Designing a nanobody against a bacterial aldolase

The target is a bacterial protein annotated as 2,4-dihydroxyhept-2-ene-1,7-dioic acid aldolase, possibly just one domain of it.

Target sequence: MADLRGARPMQTEATVATQHGALYIKKLCRHFGHKVPVQRADNKARIEFPFGDCRIVVDDNHVHFTMTVAAPDDLSRAEQVVADHFVRMATHDQPQVVWNRSRS

The binder is a nanobody of 114 residues.

Starting sequence: DVQLQESGGGLVQAGGSLRLSCAASGSTSNIDMMGWWRQAPGKEREFVARILSSGSTRLADSVKGRFTISIDSAENTLALQMNRLKPEDTAVYYCFAVDFDIYWGQGTQVTVSS

The two are predicted to dock like this:
């Protein structure tokens, strides 16, 4: 059977309801900026993890995460690292992070 | 906290081999991923390889077939076997580990002369 053998990039996203998104992303970027490359401008951020790329957009009532990982078995770890840190920084409203996986 | 210490770097002629090691100590029971990144002079950091606690590995395309990553779980020691080295492999190699957070070693220099 001829088949595509290479792992396609896996994508996961989460939309988190919060009015404190700008604060939380500032704290998240500061934390990871000591460890990995981080770009932050206006209401957008990008964090370049060893396991993948995390793109963040903040609006008035939400934080939108989009992560792309190179291999499917990195996906759960990527979700855990980002969500656990975000929740620890989200001290005002304790928002929940629910990931939705998709193919890119 | 997790502490990482690399060893095994050095000078080698093109076509030669080196084996890097990275010893993990401290609170190591929750480490799920270990691996290597490298940075050559004047270049951005690049991924080299990683191994998961499941044993699953991933290597960068530029090193596939030449490098092998492994871990001795009894000693929490990561190894990178580097064969058929090229001058383009010259870089500082950084060990990393991931549990709740991300930890880096201090780096070890690999220099491949032509």
């Amino acid at each position: 059977m001829a088949d595509l053998r290479g792992a396609r990039p896996m994508q996961t996203e989460a939309t988190v309801a919060t009015q404190h998104g700008a604060l939380y992303i500032k704290k998240l970027c500061r934390h990871f900026g000591h460890k990995v490359p981080v770009q932050r401008a206006d209401n957008k951020a990008r964090i370049e993890f060893p396991f993948g790329d995390c793109r963040i957009v903040v609006d008035d009532n939400h934080v939108h995460f989009t992560m792309t990982v190179a291999a499917p078995d990195d996906l759960s770890r990527a979700e855990q690292v980002v969500a656990d840190h975000f929740v620890r920084m989200a001290t005002h409203d304790q928002p929940q992070v629910v990931w939705n996986r998709s193919r890119s | 906290d997790v502490q990482l210490q690399e060893s095994g770097g050095g000078l080698v002629q093109a076509g030669g081999s080196l084996r890097l090691s990275c010893a993990a100590s401290g609170s190591t029971s929750n480490i799920d991923m270990m691996g290597w990144w490298r940075q050559a002079p004047g270049k951005e950091r690049e991924f080299v390889a990683r191994i998961l606690s499941s044993g699953s590995t991933r290597l960068a395309d530029s090193v596939k077939g030449r490098f092998t990553i492994s871990i001795d779980s009894a000693e929490n020691t990561l190894a990178l076997q580097m064969n058929r080295l090229k001058p383009e492999d010259t870089a500082v190699y950084y060990c990393f580990a991931v549990d709740f957070d991300i930890y880096w070693g201090q780096g070890t220099q690999v220099t491949v002369s032509s």

The site on the target includes helical residues (His31, Phe32, Lys35, Asp73, Asp74, Arg77, Gln80, Val81, His85), strand residues (Glu48, Phe49) and loop residues (Val36, Pro37, Pro50, Phe51, Ala70, Ala71). Numbering runs sequentially along each chain and follows no antibody scheme.

Every structure and binding verdict here comes from prediction, not measurement. Each round makes one or more swaps in the parent, the best nanobody so far, and compares the result with it.

Problem. Does F100P + D101I make the nanobody a weaker binder of the aldolase?

Solution. Yes, it is predicted to be weaker, and the parent stays. In the parent's CDR3, Phe100 only grazes target Val81, Asp84 and His85. Its neighbor Asp101 hydrogen-bonds to target His31, rests against His85 and forms a salt bridge with Lys35. The variant cannot be placed reliably. Isoleucine can make none of aspartate's polar bonds, a likely cost, though proline may also distort the loop.

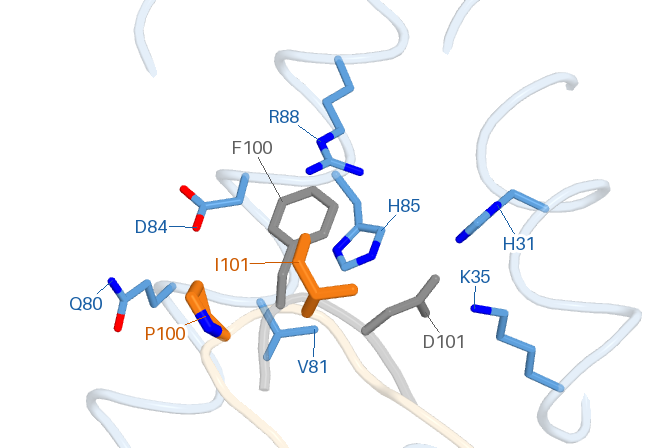
F100P + D101I near target His31, Lys35, Asp84 and His85, with old side chains gray, new ones orange and target residues blue. These views use one predicted model apiece and draw its polar contacts as dashes; the discussion ignores those that don't recur across predictions.

Problem. Is predicted binding gained or reduced with R50H + D101P?

Solution. Greatly reduced, so neither swap is kept. The parent's Arg50, in CDR2, forms a salt bridge with target Asp74. Histidine is shorter and mostly uncharged, while proline removes the carboxylate that Asp101 offers to target Lys35. No dependable binding arrangement emerges, plausibly because both charge pairs are disrupted together.

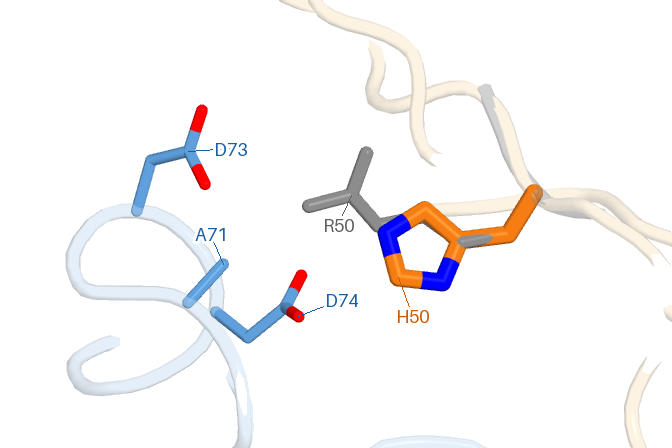
R50H near target Ala71, Asp73 and Asp74, with the variant laid onto the parent's pose.

Problem. Evaluate how F96N affects the nanobody compared with the parent.

Solution. It probably underperforms the parent by a wide margin and is dropped. Phe96, at the base of CDR3, lies against target Pro50, and with asparagine the model finds no convincing fit. This lone swap shows that the position matters. Aromatic faces suit proline rings, and a small polar amide presumably cannot supply that surface or support the loop as well.

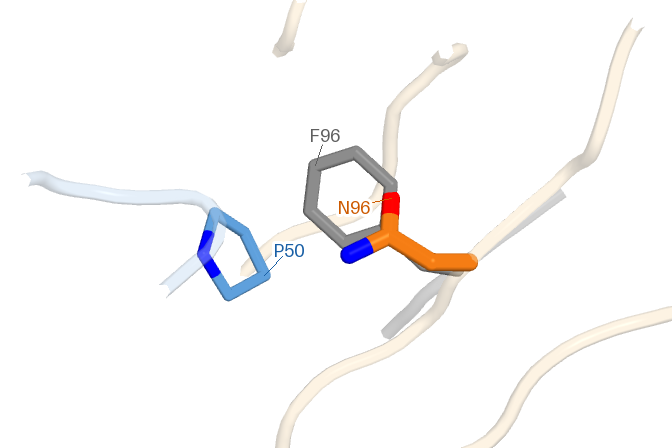
F96N beside target Pro50.

Problem. Does D32T + F100R weaken binding?

Solution. No, predicted binding is essentially unchanged, and the parent is retained. In CDR1, Asp32 meets target Arg77 through a salt bridge and a backbone hydrogen bond. Thr32 gives up the charge pair but still touches and hydrogen-bonds to that arginine. Arg100 replaces phenylalanine's glancing contacts with a salt bridge to target Asp84, but comes close to the positive charge of target Arg88. The gains and costs may cancel.

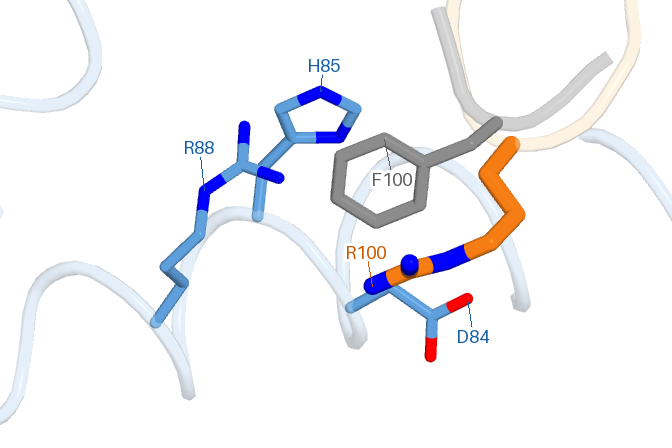
F100R near target Asp84, His85 and Arg88.

Problem. Is binding gained or reduced with D32L + I102V?

Solution. Reduced, by prediction, and both swaps are discarded. Leucine has no polar side chain to offer target Arg77. In CDR3, Ile102 nestles against target Phe32, Phe49 and Pro50, and valine is one carbon smaller. The variant's position on the target is uncertain, and either a lost polar interaction or a less well filled hydrophobic patch could be responsible.

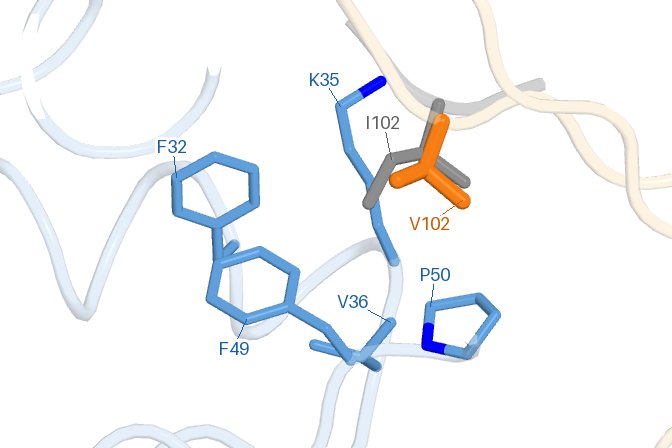
I102V among target Phe32, Lys35, Val36, Phe49 and Pro50.

Problem. How does S56Q + F100V compare with the parent?

Solution. It probably underperforms, so the parent stands. Ser56 in CDR2 hydrogen-bonds to target Asp73. Glutamine can also donate such a bond, but may be too long here. Valine removes the ring at position 100, and its branching can alter a loop's preferred shape. Without a trustworthy model of the complex, the two effects cannot be separated.

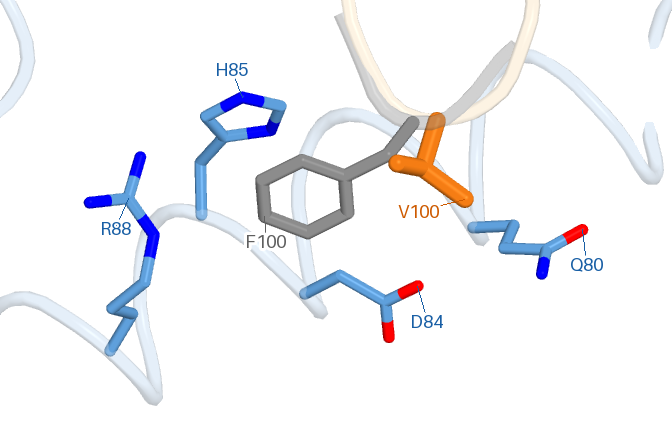
F100V near target Gln80, Asp84, His85 and Arg88.

Problem. Does R50N + F100Y make the nanobody a weaker binder?

Solution. Yes, weaker in the prediction, and it is set aside. Asparagine lacks the charge and reach that let Arg50 pair with target Asp74, whereas tyrosine merely adds a hydroxyl to a ring with little target contact. The variant settles into no clear binding mode. Chemically, the lost salt bridge is the more likely cause.

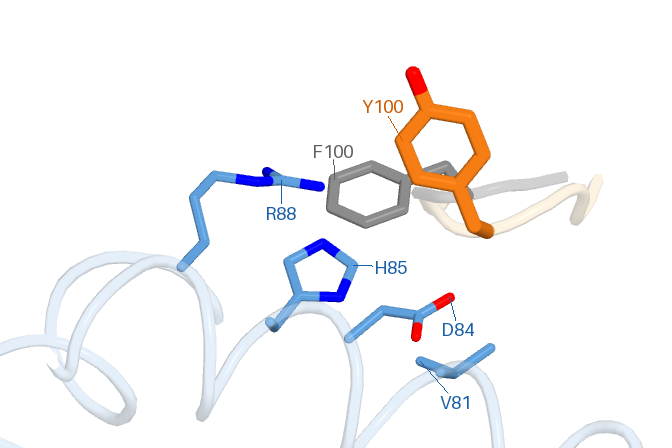
F100Y near target Val81, Asp84, His85 and Arg88.

Problem. Is binding gained or reduced with N30S + F100Y?

Solution. Neither; the computed binding is about the same, and the parent stays. Position 30 in CDR1 makes no persistent target contact as asparagine or serine. Tyr100 skims target Asp84, His85 and Arg88, much as loosely as phenylalanine sits. Tolerance of tyrosine here strengthens the suspicion that R50N causes the previous round's loss.

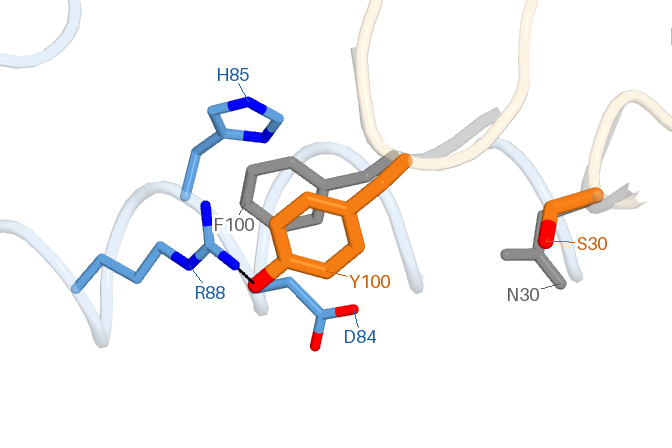
N30S + F100Y, with target Asp84, His85 and Arg88 drawn.

Problem. Evaluate M33I + D99P against the parent.

Solution. It probably outperforms the parent by a wide margin, and becomes the new parent. In CDR1, Ile33 keeps methionine's contacts with target Phe51 and Arg77 using a more rigid side chain. In CDR3, Asp99 only brushes target Val81, but Pro99 accepts a hydrogen bond from Arg77 through its backbone. The nanobody's Val98 also gains contact with Phe51. Proline may hold the loop in a suitable shape while isoleucine firms up the packing, though neither can be credited separately.

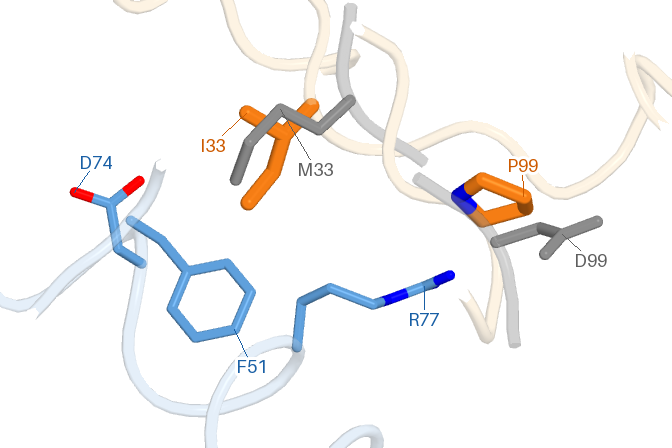
M33I + D99P near target Phe51, Asp74 and Arg77.

Problem. Does F96L + D101Y weaken binding?

Solution. Yes, it is expected to be much weaker and is not kept. Leucine preserves hydrophobic character next to target Pro50 but loses the flat ring of Phe96. Tyrosine puts a bulky neutral group where Asp101 engages target His31, Lys35 and His85. No reliable complex is obtained, and either change could explain that.

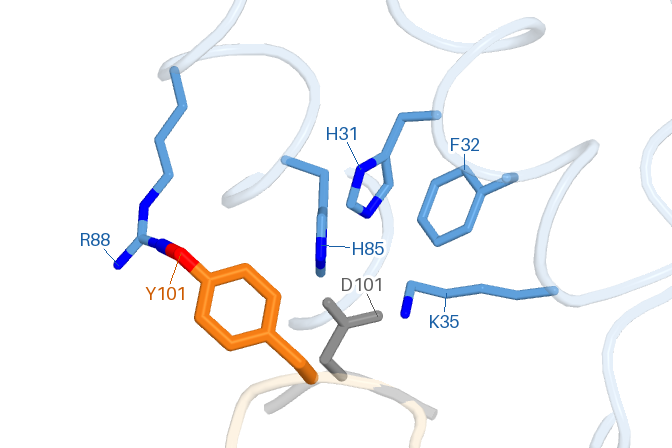
D101Y among target His31, Phe32, Lys35, His85 and Arg88.

Problem. Is binding gained or reduced with I33V?

Solution. Sharply reduced in the model, so Ile33 remains. Valine still touches target Arg77 but no longer reaches Phe51. The nanobody's Val98 also loses Phe51, and its Phe100 loses target Gln80. Methionine and isoleucine both reach Phe51, which suggests that position 33 needs enough length to do so, and that neighboring contacts depend on it.

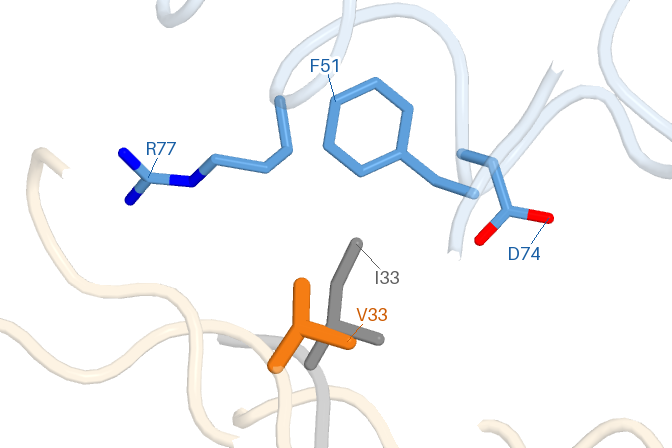
I33V near target Phe51, Asp74 and Arg77.

Problem. How does F100R alone compare with the parent?

Solution. It probably underperforms and is dropped. In this parent, Phe100 lies against target Arg77 and Gln80. Arginine trades those contacts for a salt bridge to target Asp84. The same swap, paired with D32T, makes little difference in the starting design, where the ring is scarcely engaged. Now the ring apparently contributes more than an exposed charge pair can replace.

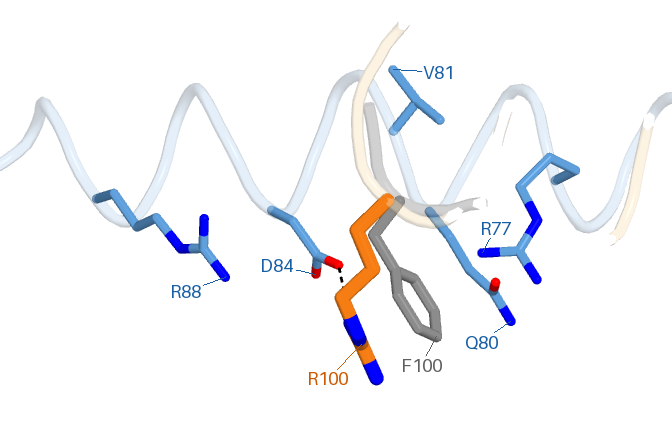
F100R near target Arg77, Gln80, Val81, Asp84 and Arg88.

Problem. Does D32A + V98F make the nanobody a weaker binder?

Solution. Yes, far weaker by prediction, and the parent is unchanged. Asp32 rests against target Arg77, and Val98 fits against both Phe51 and Arg77. Alanine shrinks the first side chain and removes its charge, while phenylalanine greatly enlarges the second. The model cannot dock the variant with assurance. Crowding at 98 is plausible, but so is lost contact at 32.

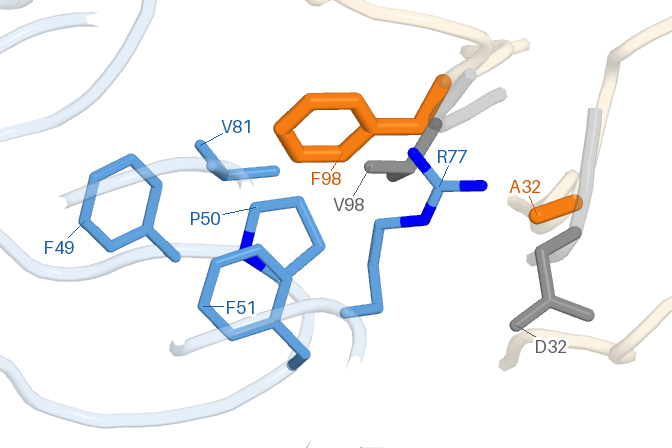
D32A + V98F, with target Phe49, Pro50, Phe51, Arg77 and Val81 drawn.

Problem. Is binding gained or reduced with R58N?

Solution. Gained, according to the prediction, and this variant becomes the parent. Arg58 in CDR2 leans on target Ala70, whereas Asn58 makes only faint contact with Ala70 and Ala71. Elsewhere, the nanobody's framework Arg45 gains a hydrogen bond to the backbone of target Glu48, and its Ile102 exchanges contact with target Phe32 for Lys35. The local contacts do not explain the gain; a shorter side chain may let the whole nanobody sit differently.

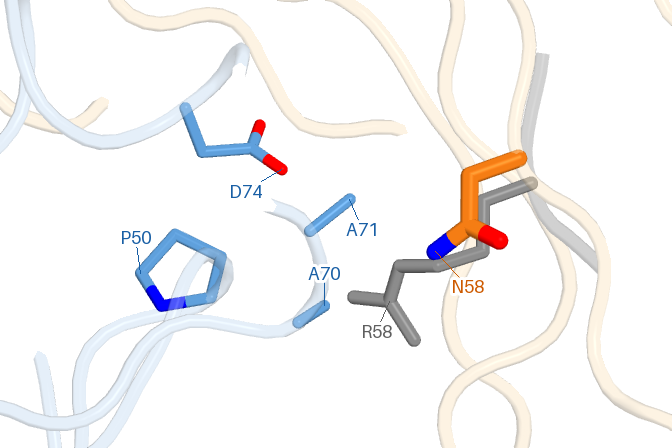
R58N near target Pro50, Ala70, Ala71 and Asp74.

Problem. Evaluate N58R + D101L against the parent.

Solution. It probably falls far short of the parent and is discarded. The parent's Asp101 hydrogen-bonds to target His31 and His85 and pairs with Lys35, none of which leucine can do. Restoring Arg58 undoes the previous gain, but earlier parents with that arginine have a well-defined placement and this variant does not. That points to D101L as an additional cost.

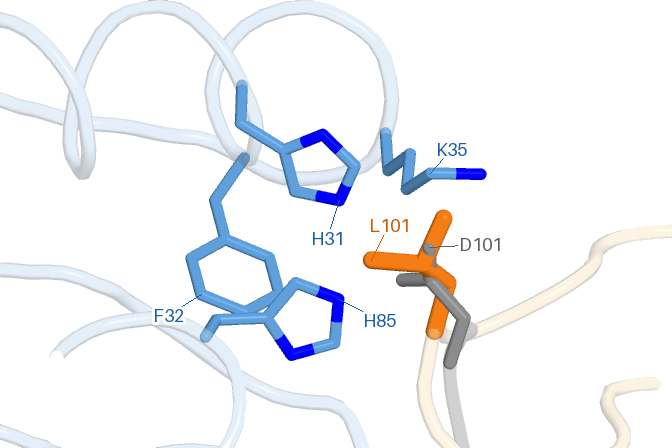
D101L near target His31, Phe32, Lys35 and His85, with the variant laid onto the parent's pose.

Problem. Does D32E + L52H weaken binding?

Solution. No, it is predicted to strengthen it, and both swaps are kept. The parent's Asp32 touches target Arg77 without a salt bridge, and the longer Glu32 forms one. In CDR2, His52 keeps leucine's contact with target Asp73 and adds a hydrogen bond to its backbone. The nanobody's Ser54 also gains a hydrogen bond to Asp73, and its Ile33 now touches target Asp74. Both swaps suit this charged helix, but their shares of the gain are unknown.

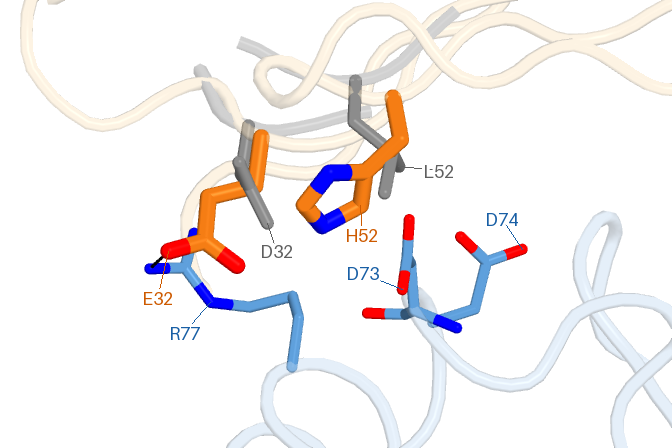
D32E + L52H near target Asp73, Asp74 and Arg77.

The best design overall carries D32E + M33I + L52H + R58N + D99P. It is predicted to bind far better than the start, and its interface is modelled with confidence.

Final sequence: DVQLQESGGGLVQAGGSLRLSCAASGSTSNIEIMGWWRQAPGKEREFVARIHSSGSTNLADSVKGRFTISIDSAENTLALQMNRLKPEDTAVYYCFAVPFDIYWGQGTQVTVSS

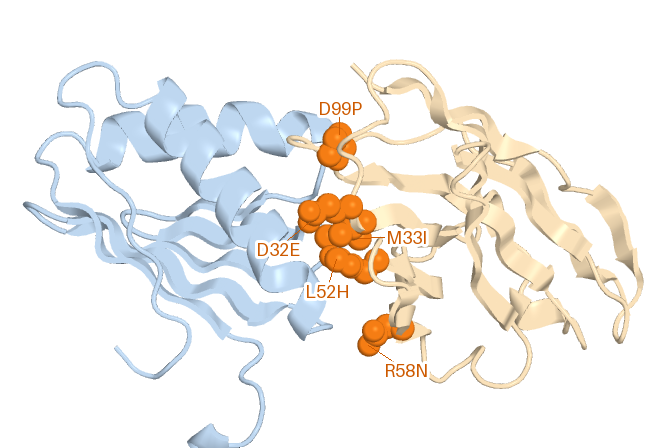
The whole final complex, with the target pale blue, the nanobody pale orange and side chains that differ from the start as orange spheres.

The predictions favor a binder that covers the hydrophobic patch around target Phe49, Pro50 and Phe51. Lone swaps support phenylalanine over asparagine at nanobody position 96, and isoleucine over valine at 33. A compact Val98 and a full-sized Ile102 complete the packing, with framework Trp37 and Trp104 also against target Pro50.

Around that patch, they favor matched polar groups. Target Arg77 is met by the nanobody's acidic Glu32, the backbones of Asn30 and Pro99, and the ring of Phe100. Target Asp74 pairs with nanobody Arg50, and target Asp73 takes hydrogen bonds from nanobody His52, Ser54 and Ser56. Nanobody Asp101 serves target His31, Lys35 and His85. Every variant that replaces Arg50 or Asp101 fares worse, although each also carries another swap.

The predictions argue against shortening nanobody position 33 to valine, removing the ring at 96 or neutralizing 50 or 101, and more tentatively against enlarging 98 or trimming 102. They also prefer asparagine to arginine at 58, and disfavor trading a well-seated Phe100 for a salt bridge at the edge of the site.